The target is a zinc-ribbon domain-containing protein from Eubacteriales: MFYLFCSYCGEKLPDTALFCHKCGAKIGSAPTVANKVKLILDRASQVYLVNPPIKAVVNGTIYVSIENGHTETVELDPGPCVVELSGSFRKAKLEFDLQKDTVVEIGFNRITGKLTASIK

The starting binder is an antibody Fv, numbered sequentially along each chain: VH: QVQLLESGGGLVQPGGSLRLSCAASGFTFSDYKMSWVRQAPGKGLEWVSGIRGSGSIIYYADSVKGRFTISRDNSKNTLYLQMNSLRAEDTAVYYCARLGEGSEPASFLEYWGQGTLVTVSS VL: QSVLTQPPSASGTPGQRVTISCSGSSSNIGRSPVSWYQQLPGTAPKLLIYKNDNRASGVPDRFSGSKSGTSASLAISGLQSEDEADYYCSAVGRNAGIYVFGGGTKLTVL

Backbone model:
């Protein structure tokens, strides 16, 4: 007697099975997982005398340099996300649960000079 | 016609520094993501670092983070790897690789250089 | 220890079909395409398979790739003596720009 295994859950099945009796998956279909999601780092255009790039470190492993008025996009698995920003002797940190394509607006507060980041 | 040529390898003491270069030709360098991959003698491949075409996004393996710096000069068609605080475990052949192009970030290393040997020994 | 698990060795005789497995997780193979590389003795790696099952330019059609769940497989049919090499699988990790490799499989043609 010949057998096959469900590609989703690993259940042992007769080789004539059309559906897995354990998980209900159609035999011969490939399992799918959630796609990566986009983290979009959008730096507002601001007019200053000196306007160097803002540095971002995403999840401690991705190093991003964001020019004035530019947008940089990173693709990640869904889940906890930490964005650490620095520029012009300022720092900011944003922590959130990244579950869908998300825009983070980045810039400097015109009055306080504080480096700001917020989810749009 | 794509060519990648690594250079700058050599013998260095632990704690030392070394800068690798990769000269690229046969394609529009600034359009392509690049990576460094290393292979210790008798061992497998280890991805080290990557950089996007513009240089605006850089990635590091945990094993080299804080010690190695990837960079590129698109006007010279050259990729660099600055290696600081070198350790014996950094001994490897270092390959320059160009990633494939597509609508998503490329997930494969399409072209490889011949490699340059870095030996870290006291 | 490599992030992707491959058997350390495989063998076959000329004309046989050999498969090399690559086992990962939902954070790499489960969410991203797999590529395969051949490294002949004393040479740089070269791309064999990209996006799970696409052959790179110049790669014979006796090489094929597949992916199921969190695992991938490289198959070599009509095995030839020049196929003796090390074979590596690779995928993207949690972040799209970060790559992981299998430990490699040394294929011996008997």
């Amino acid at each position: 007697m010949f057998y096959l295994f469900c590609s989703y859950c690993g259940e042992k099945l007769p080789d004539t099975a059309l559906f897995c009796h354990k998980c209900g998956a159609k035999i011969g279909s490939a399992p799918t997982v959630a796609n990566k999601v986009k983290l979009i780092l959008d730096r507002a255009s601001q007019v200053y005398l000196v306007n160097p790039p803002i540095k971002a470190v995403v999840n401690g492993t991705i190093y991003v340099s964001i020019e004035n008025g530019h947008t940089e996009t990173v693709e990640l698995d869904p889940g906890p996300c930490v964005v650490e920003l620095s520029g012009s002797f300022r720092k900011a940190k944003l922590e959130f649960d990244l579950q869908k394509d998300t825009v983070v607006e980045i810039g400097f507060n015109r009055i306080t000079g504080k480096l700001t980041a917020s989810i749009k | 016609q794509v060519q990648l040529l690594e250079s700058g390898g050599g013998l260095v003491q632990p704690g030392g520094s070394l800068r690798l270069s990769c000269a690229a030709s046969g394609f529009t360098f600034s359009d392509y993501k690049m990576s460094w991959v290393r292979q210790a003698p008798g061992k497998g491949l280890e991805w080290v670092s990557g950089i996007r075409g513009s240089g605006s996004i850089i990635y590091y393996a945990d094993s080299v983070k804080g010690r190695f710096t990837i960079s590129r000069d698109n006007s010279k068609n050259t990729l660099y790897l600055q290696m600081n605080s070198l350790r014996a475990e950094d001994t490897a052949v270092y390959y320059c690789a160009r990633l494939g192009e597509g609508s998503e970030p490329a997930s494969f290393l399409e072209y490889w250089g011949q490699g340059t040997l870095v030996t870290v020994s006291s | 220890q490599s992030v992707l698990t491959q058997p350390p060795s495989a063998s076959g005789t000329p004309g046989q079909r050999v498969t090399i497995s690559c086992s990962g997780s939902s954070s790499n193979i489960g969410r991203s395409p797999v590529s395969w590389y051949q490294q002949l003795p004393g040479t740089a790696p070269k791309l064999l398979i990209y996006k799970n099952d696409n052959r790179a330019s110049g790669v014979p059609d006796r090489f094929s790739g597949s992916k199921s769940g969190t695992s991938a497989s490289l198959a070599i049919s009509g095995l030839q003596s020049e196929d003796e090499a090390d074979y590596y699988c690779s995928a993207v990790g949690r972040n799209a720009g970060i790559y992981v490799f299998g430990g490699g499989t040394k294929l011996t043609v008997l």

The site spans the target's strand residues Thr61 to Ser65 and Glu72 to Leu76, with Lys36 and Asp77 nearby. Heavy CDR-H2 pairs backbone to backbone with the first stretch, while light CDR-L1 and CDR-L3 reach Lys36, Asp77 and their neighbours. All structures and binding effects here are computed, not measured.

Grafting light Arg31→Val onto the starting design, the initial baseline, greatly loosens its predicted grip. The CDR-L1 arginine lies against target Val33 and Asp77 and hydrogen-bonds to the Ala34 backbone, whereas valine only grazes Lys36. A short, nonpolar side chain probably cannot replace that reach and charge.

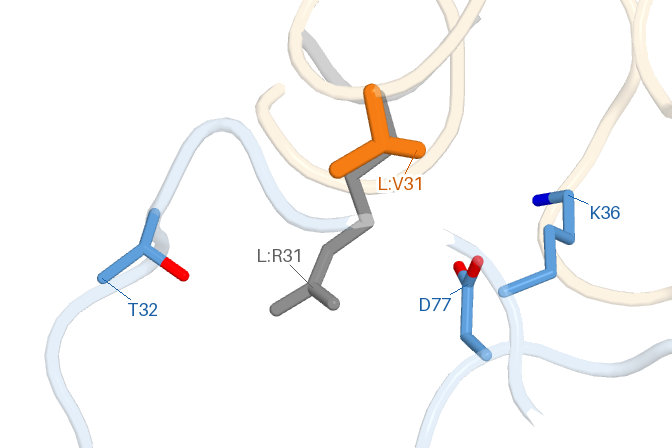
Light Arg31→Val near target Lys36 and Asp77, with the old binder overlaid on the new pose, the old side chain gray, the new one orange and target residues blue. The close-ups each come from a single predicted structure, whose polar contacts are dashed; some don't hold up in repeat predictions, and the text doesn't count them.

The heavy Ile57→Thr variant is predicted to associate far less readily than the baseline. Isoleucine, in CDR-H2, rests on target Val64, and with threonine the model finds no reliable placement. A hydroxyl may be poorly tolerated against this hydrophobic spot.

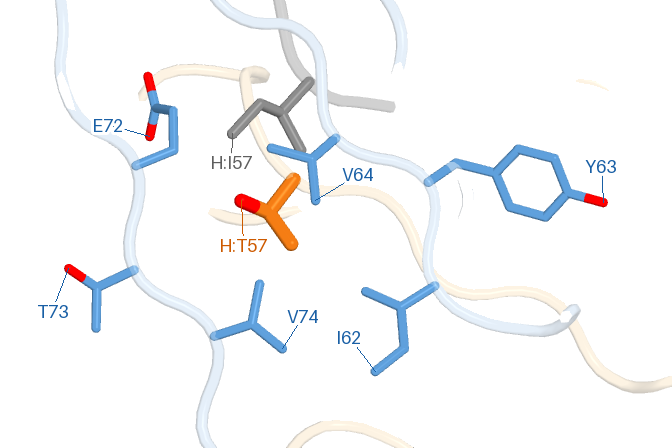
Heavy Ile57→Thr with target Ile62, Val64 and Val74.

Introduced into CDR-H3, heavy Pro105→Gly is roughly neutral for predicted binding. Proline just brushes target Glu75, while glycine hydrogen-bonds to it through the backbone. Added loop flexibility may offset the new bond, and proline stays.

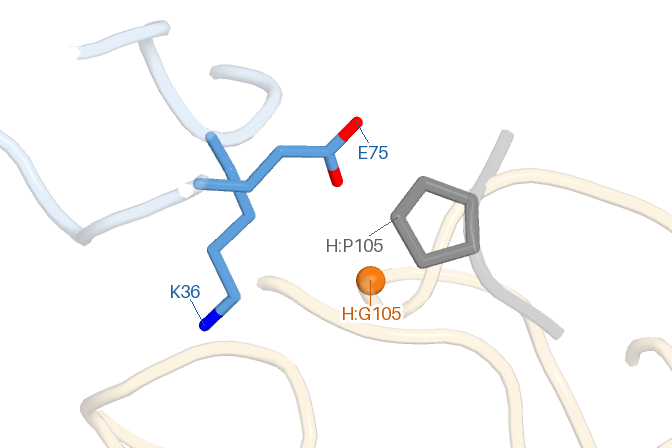
Heavy Pro105→Gly with target Lys36 and Glu75, the old binder overlaid on the new pose.

In the heavy Ser56→Asp variant, modelled recognition is much poorer. This CDR-H2 serine pairs with the backbone of target Ser65 and hydrogen-bonds to Glu72. The aspartate variant has no dependable pose, but placing one carboxylate beside another is a likely cause.

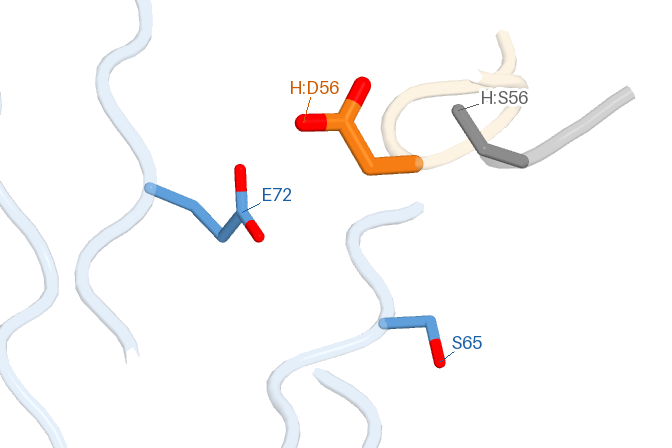
Heavy Ser56→Asp with target Ser65 and Glu72.

With light Arg31→Trp in place, the binder is predicted to underperform the baseline by a wide margin. Arginine's contacts with target Val33, Ala34 and Asp77 give way to an uncertain pose. Since both valine and tryptophan fall short, size alone seems no substitute for a flexible, positive side chain.

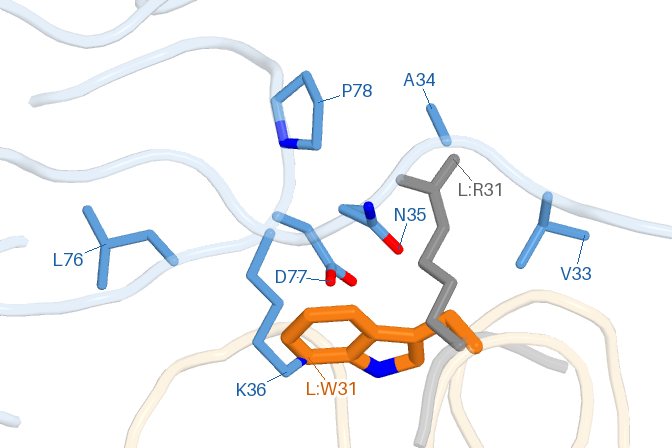
Light Arg31→Trp near target Val33, Ala34 and Asp77, the variant overlaid on the earlier pose.

With light Ala96→Trp, predicted association improves, and this variant becomes the baseline. The CDR-L3 alanine contacts only target Glu75, through packing and a backbone hydrogen bond. Tryptophan spreads over Val33, Lys36, Glu75 and Leu76 and hydrogen-bonds to Asp77. The pose shifts, bringing heavy Ser56 snugly against Glu72 but costing light Gly93 and Arg94 their backbone bonds to Lys36, and Arg94 its bond to Asp77. The broad indole contact apparently outweighs those losses.

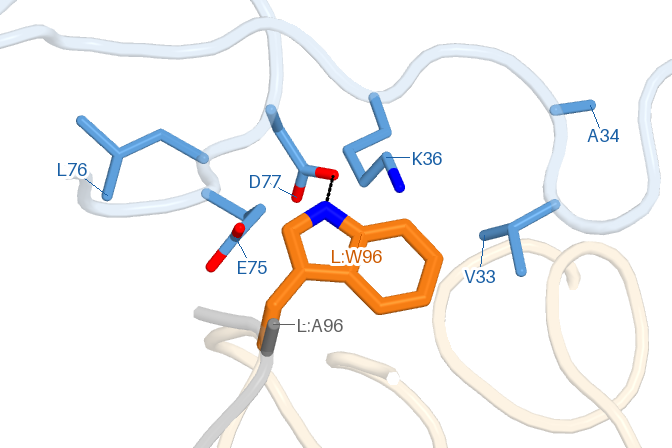
Light Ala96→Trp with target Val33, Lys36, Glu75, Leu76 and Asp77.

Adding heavy Arg52→Gly to this baseline loosens the predicted grip. The CDR-H2 arginine hydrogen-bonds to the backbone of target Thr73, and glycine makes no lasting contact. A long donor seems useful for reaching that strand.

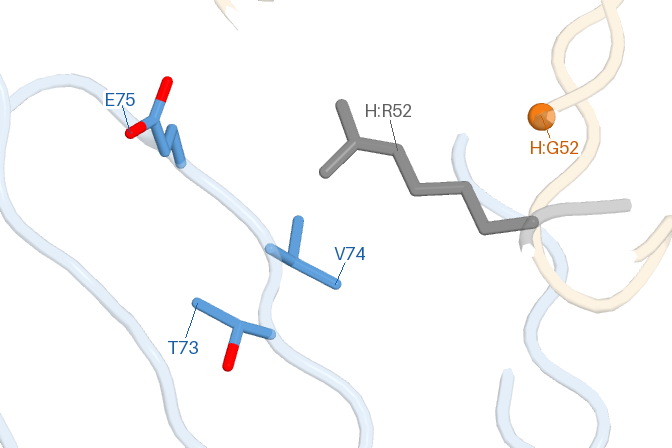
Heavy Arg52→Gly with target Thr73, Val74 and Glu75.

The heavy Ile57→Val variant is expected to associate more readily, and the swap is carried forward. Valine keeps the contact with target Val64 and adds Val74, perhaps because the shorter side chain settles better between the strands. It has nearly the shape of threonine, which suggests that polarity was the earlier problem, although that swap was made before light Trp96.

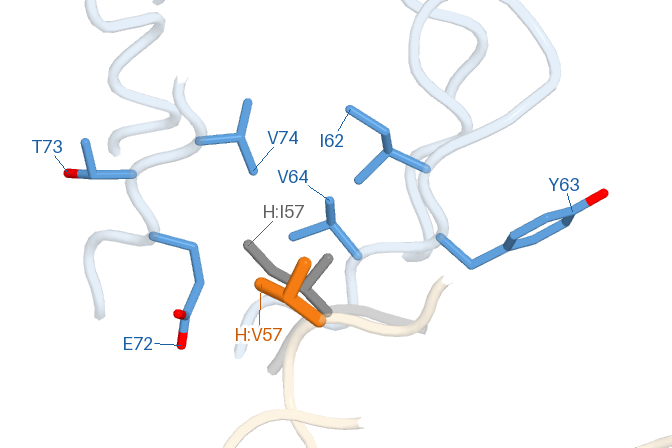
Heavy Ile57→Val with target Ile62, Val64 and Val74.

Next door, heavy Ile58→Phe is an improvement for predicted binding and joins the baseline. Both residues pair with the backbone of target Tyr63, but phenylalanine also lies against the tyrosine. Aromatic packing plausibly reinforces the strand pairing.

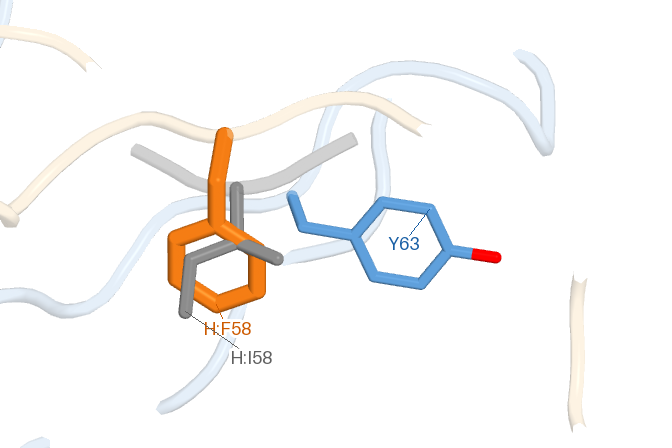
Heavy Ile58→Phe with target Tyr63.

In the heavy Phe58→Arg variant, computed recognition is poorer, so phenylalanine stays. Arginine retains both the backbone bond and the packing with target Tyr63, leaving the drop unexplained by contacts. A rigid, uncharged ring may simply be the better partner.

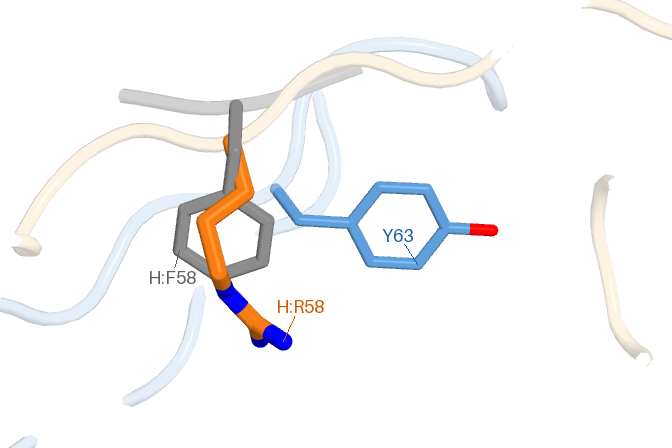
Heavy Phe58→Arg with target Tyr63.

With light Arg31→His, the binder underperforms the baseline in the prediction. In the current pose, arginine forms a salt bridge with target Asp77. Histidine offers only a hydrogen bond there, and heavy Pro105 loses the contact it now has with target Lys36. Being shorter and mostly uncharged, histidine probably fills arginine's role only in part.

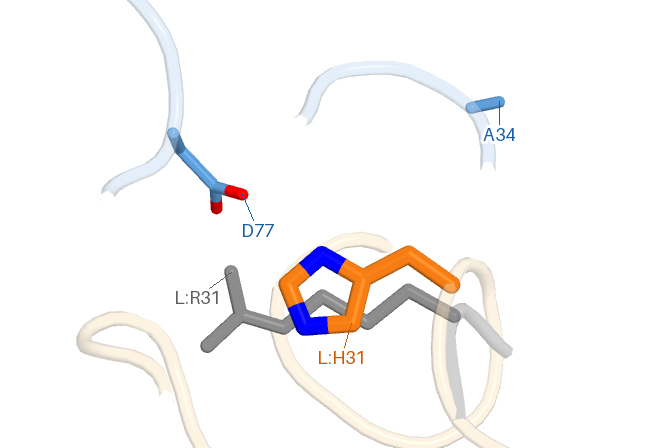
Light Arg31→His with target Ala34 and Asp77.

With heavy Pro105→Tyr, modelled association seems to hold, and the baseline is unchanged. The pose moves, but tyrosine leans on target Lys36 as proline does. Together with the glycine result, this suggests a permissive position.

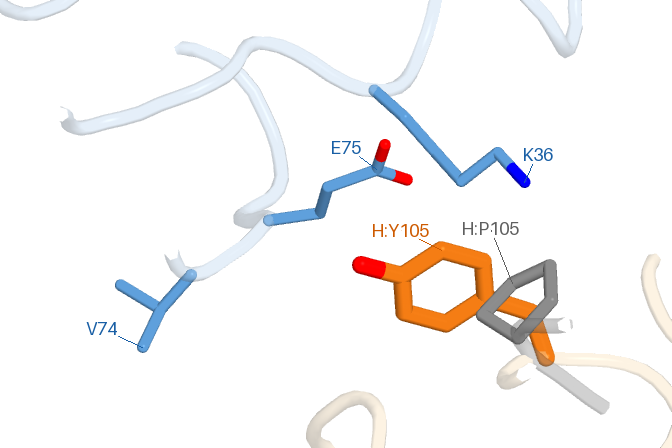
Heavy Pro105→Tyr with target Lys36 and Glu75, the old binder overlaid on the new pose.

Grafting light Pro33→Ile onto the baseline leaves its predicted grip about the same, and the swap is not kept. Although the pose shifts, neither residue at this CDR-L1 position touches the target consistently, so the extra hydrophobic surface likely goes unused.

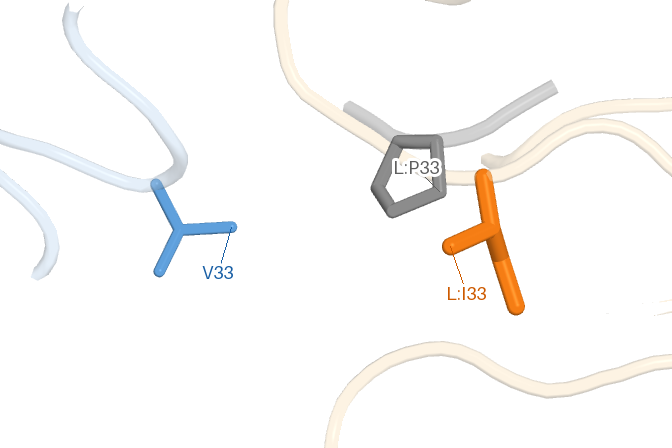
Light Pro33→Ile with target Val33.

The heavy Tyr59→Arg variant is predicted to associate less readily. Both side chains at this CDR-H2 position contact target Ile62, but the binder shifts. Heavy Arg52 gains a salt bridge with Glu72, while light Asn95 loses its hydrogen bond to Thr61 and heavy Pro105 leaves Lys36. A charge beside hydrophobic Ile62 may be unfavorable.

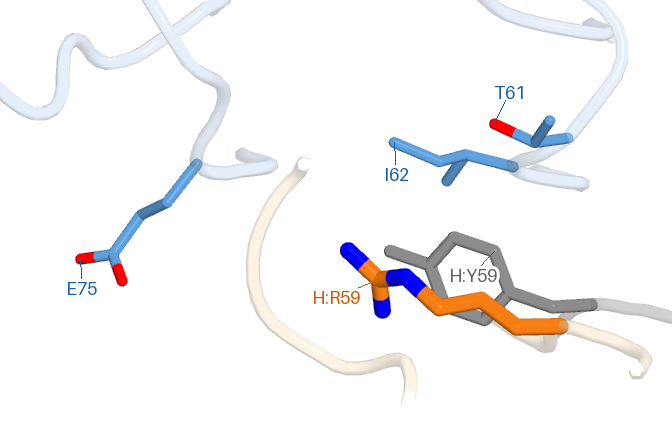
Heavy Tyr59→Arg with target Thr61, Ile62 and Glu75.

The reversal light Trp96→Ala is a setback for predicted binding, so tryptophan remains. Its packing on target Lys36, Glu75 and Leu76 and its bond to Asp77 dwindle to a glancing contact with Glu75. The pose also shifts, and heavy Pro105 comes off Lys36. The indole thus appears to matter even with heavy Val57 and Phe58 present.

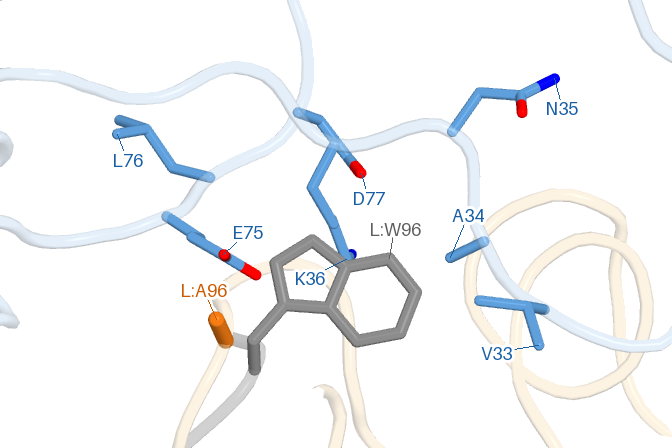
Light Trp96→Ala with target Lys36, Glu75, Leu76 and Asp77.

In the heavy Tyr59→Val variant, modelled recognition is essentially intact, and the baseline stands. Valine still contacts target Ile62. In the shifted pose, light Trp96 trades Lys36 and Glu75 for Ile62 and Val74. As with arginine here, heavy Arg52 bridges to Glu72 and heavy Pro105 leaves Lys36, so those changes alone do not explain arginine's deficit. Its charge or the lost Thr61 bond is the likelier cause.

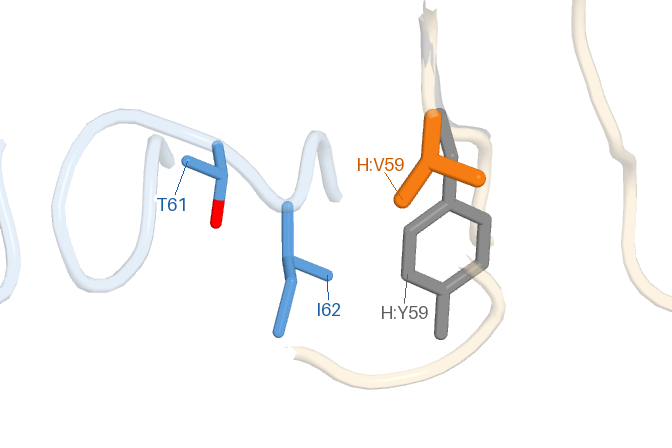
Heavy Tyr59→Val with target Thr61 and Ile62.

The best design overall carries light Ala96→Trp, heavy Ile57→Val and heavy Ile58→Phe. It is predicted to bind far better than the start, with a confidently modelled interface: VH: QVQLLESGGGLVQPGGSLRLSCAASGFTFSDYKMSWVRQAPGKGLEWVSGIRGSGSVFYYADSVKGRFTISRDNSKNTLYLQMNSLRAEDTAVYYCARLGEGSEPASFLEYWGQGTLVTVSS VL: QSVLTQPPSASGTPGQRVTISCSGSSSNIGRSPVSWYQQLPGTAPKLLIYKNDNRASGVPDRFSGSKSGTSASLAISGLQSEDEADYYCSAVGRNWGIYVFGGGTKLTVL

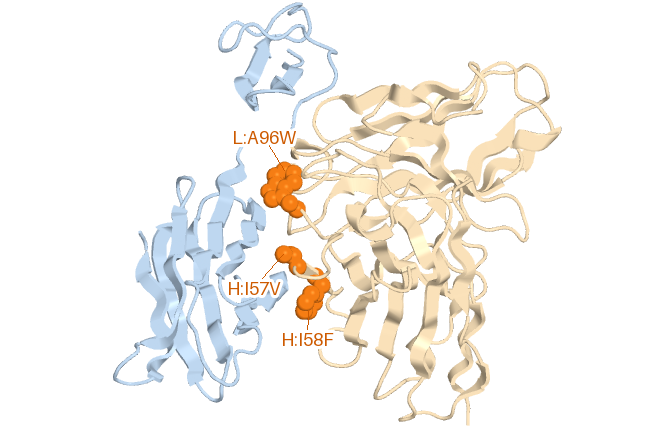
The final complex, with the target pale blue, the binder pale orange and side chains that differ from the start as orange spheres.

For this target, the predictions favor a CDR-H2 that pairs with the backbone of Tyr63 and Ser65. Along it, they prefer a small neutral donor at heavy 56 for target Glu72, a compact hydrophobe at heavy 57 for Val64 and Val74, an aromatic at heavy 58 for Tyr63, and an uncharged packing residue at heavy 59 for Ile62. Heavy Arg52 is worth keeping for the Thr73 backbone. On the light chain, they favor tryptophan at 96 across target Lys36, Glu75 and Leu76, and arginine at 31 opposite Asp77. Heavy 105 and light 33 tolerate the swaps tried, without gain. The predictions argue against an acid at heavy 56, a polar group at heavy 57, arginine at heavy 58 or 59, and giving up heavy Arg52, light Arg31 or light Trp96.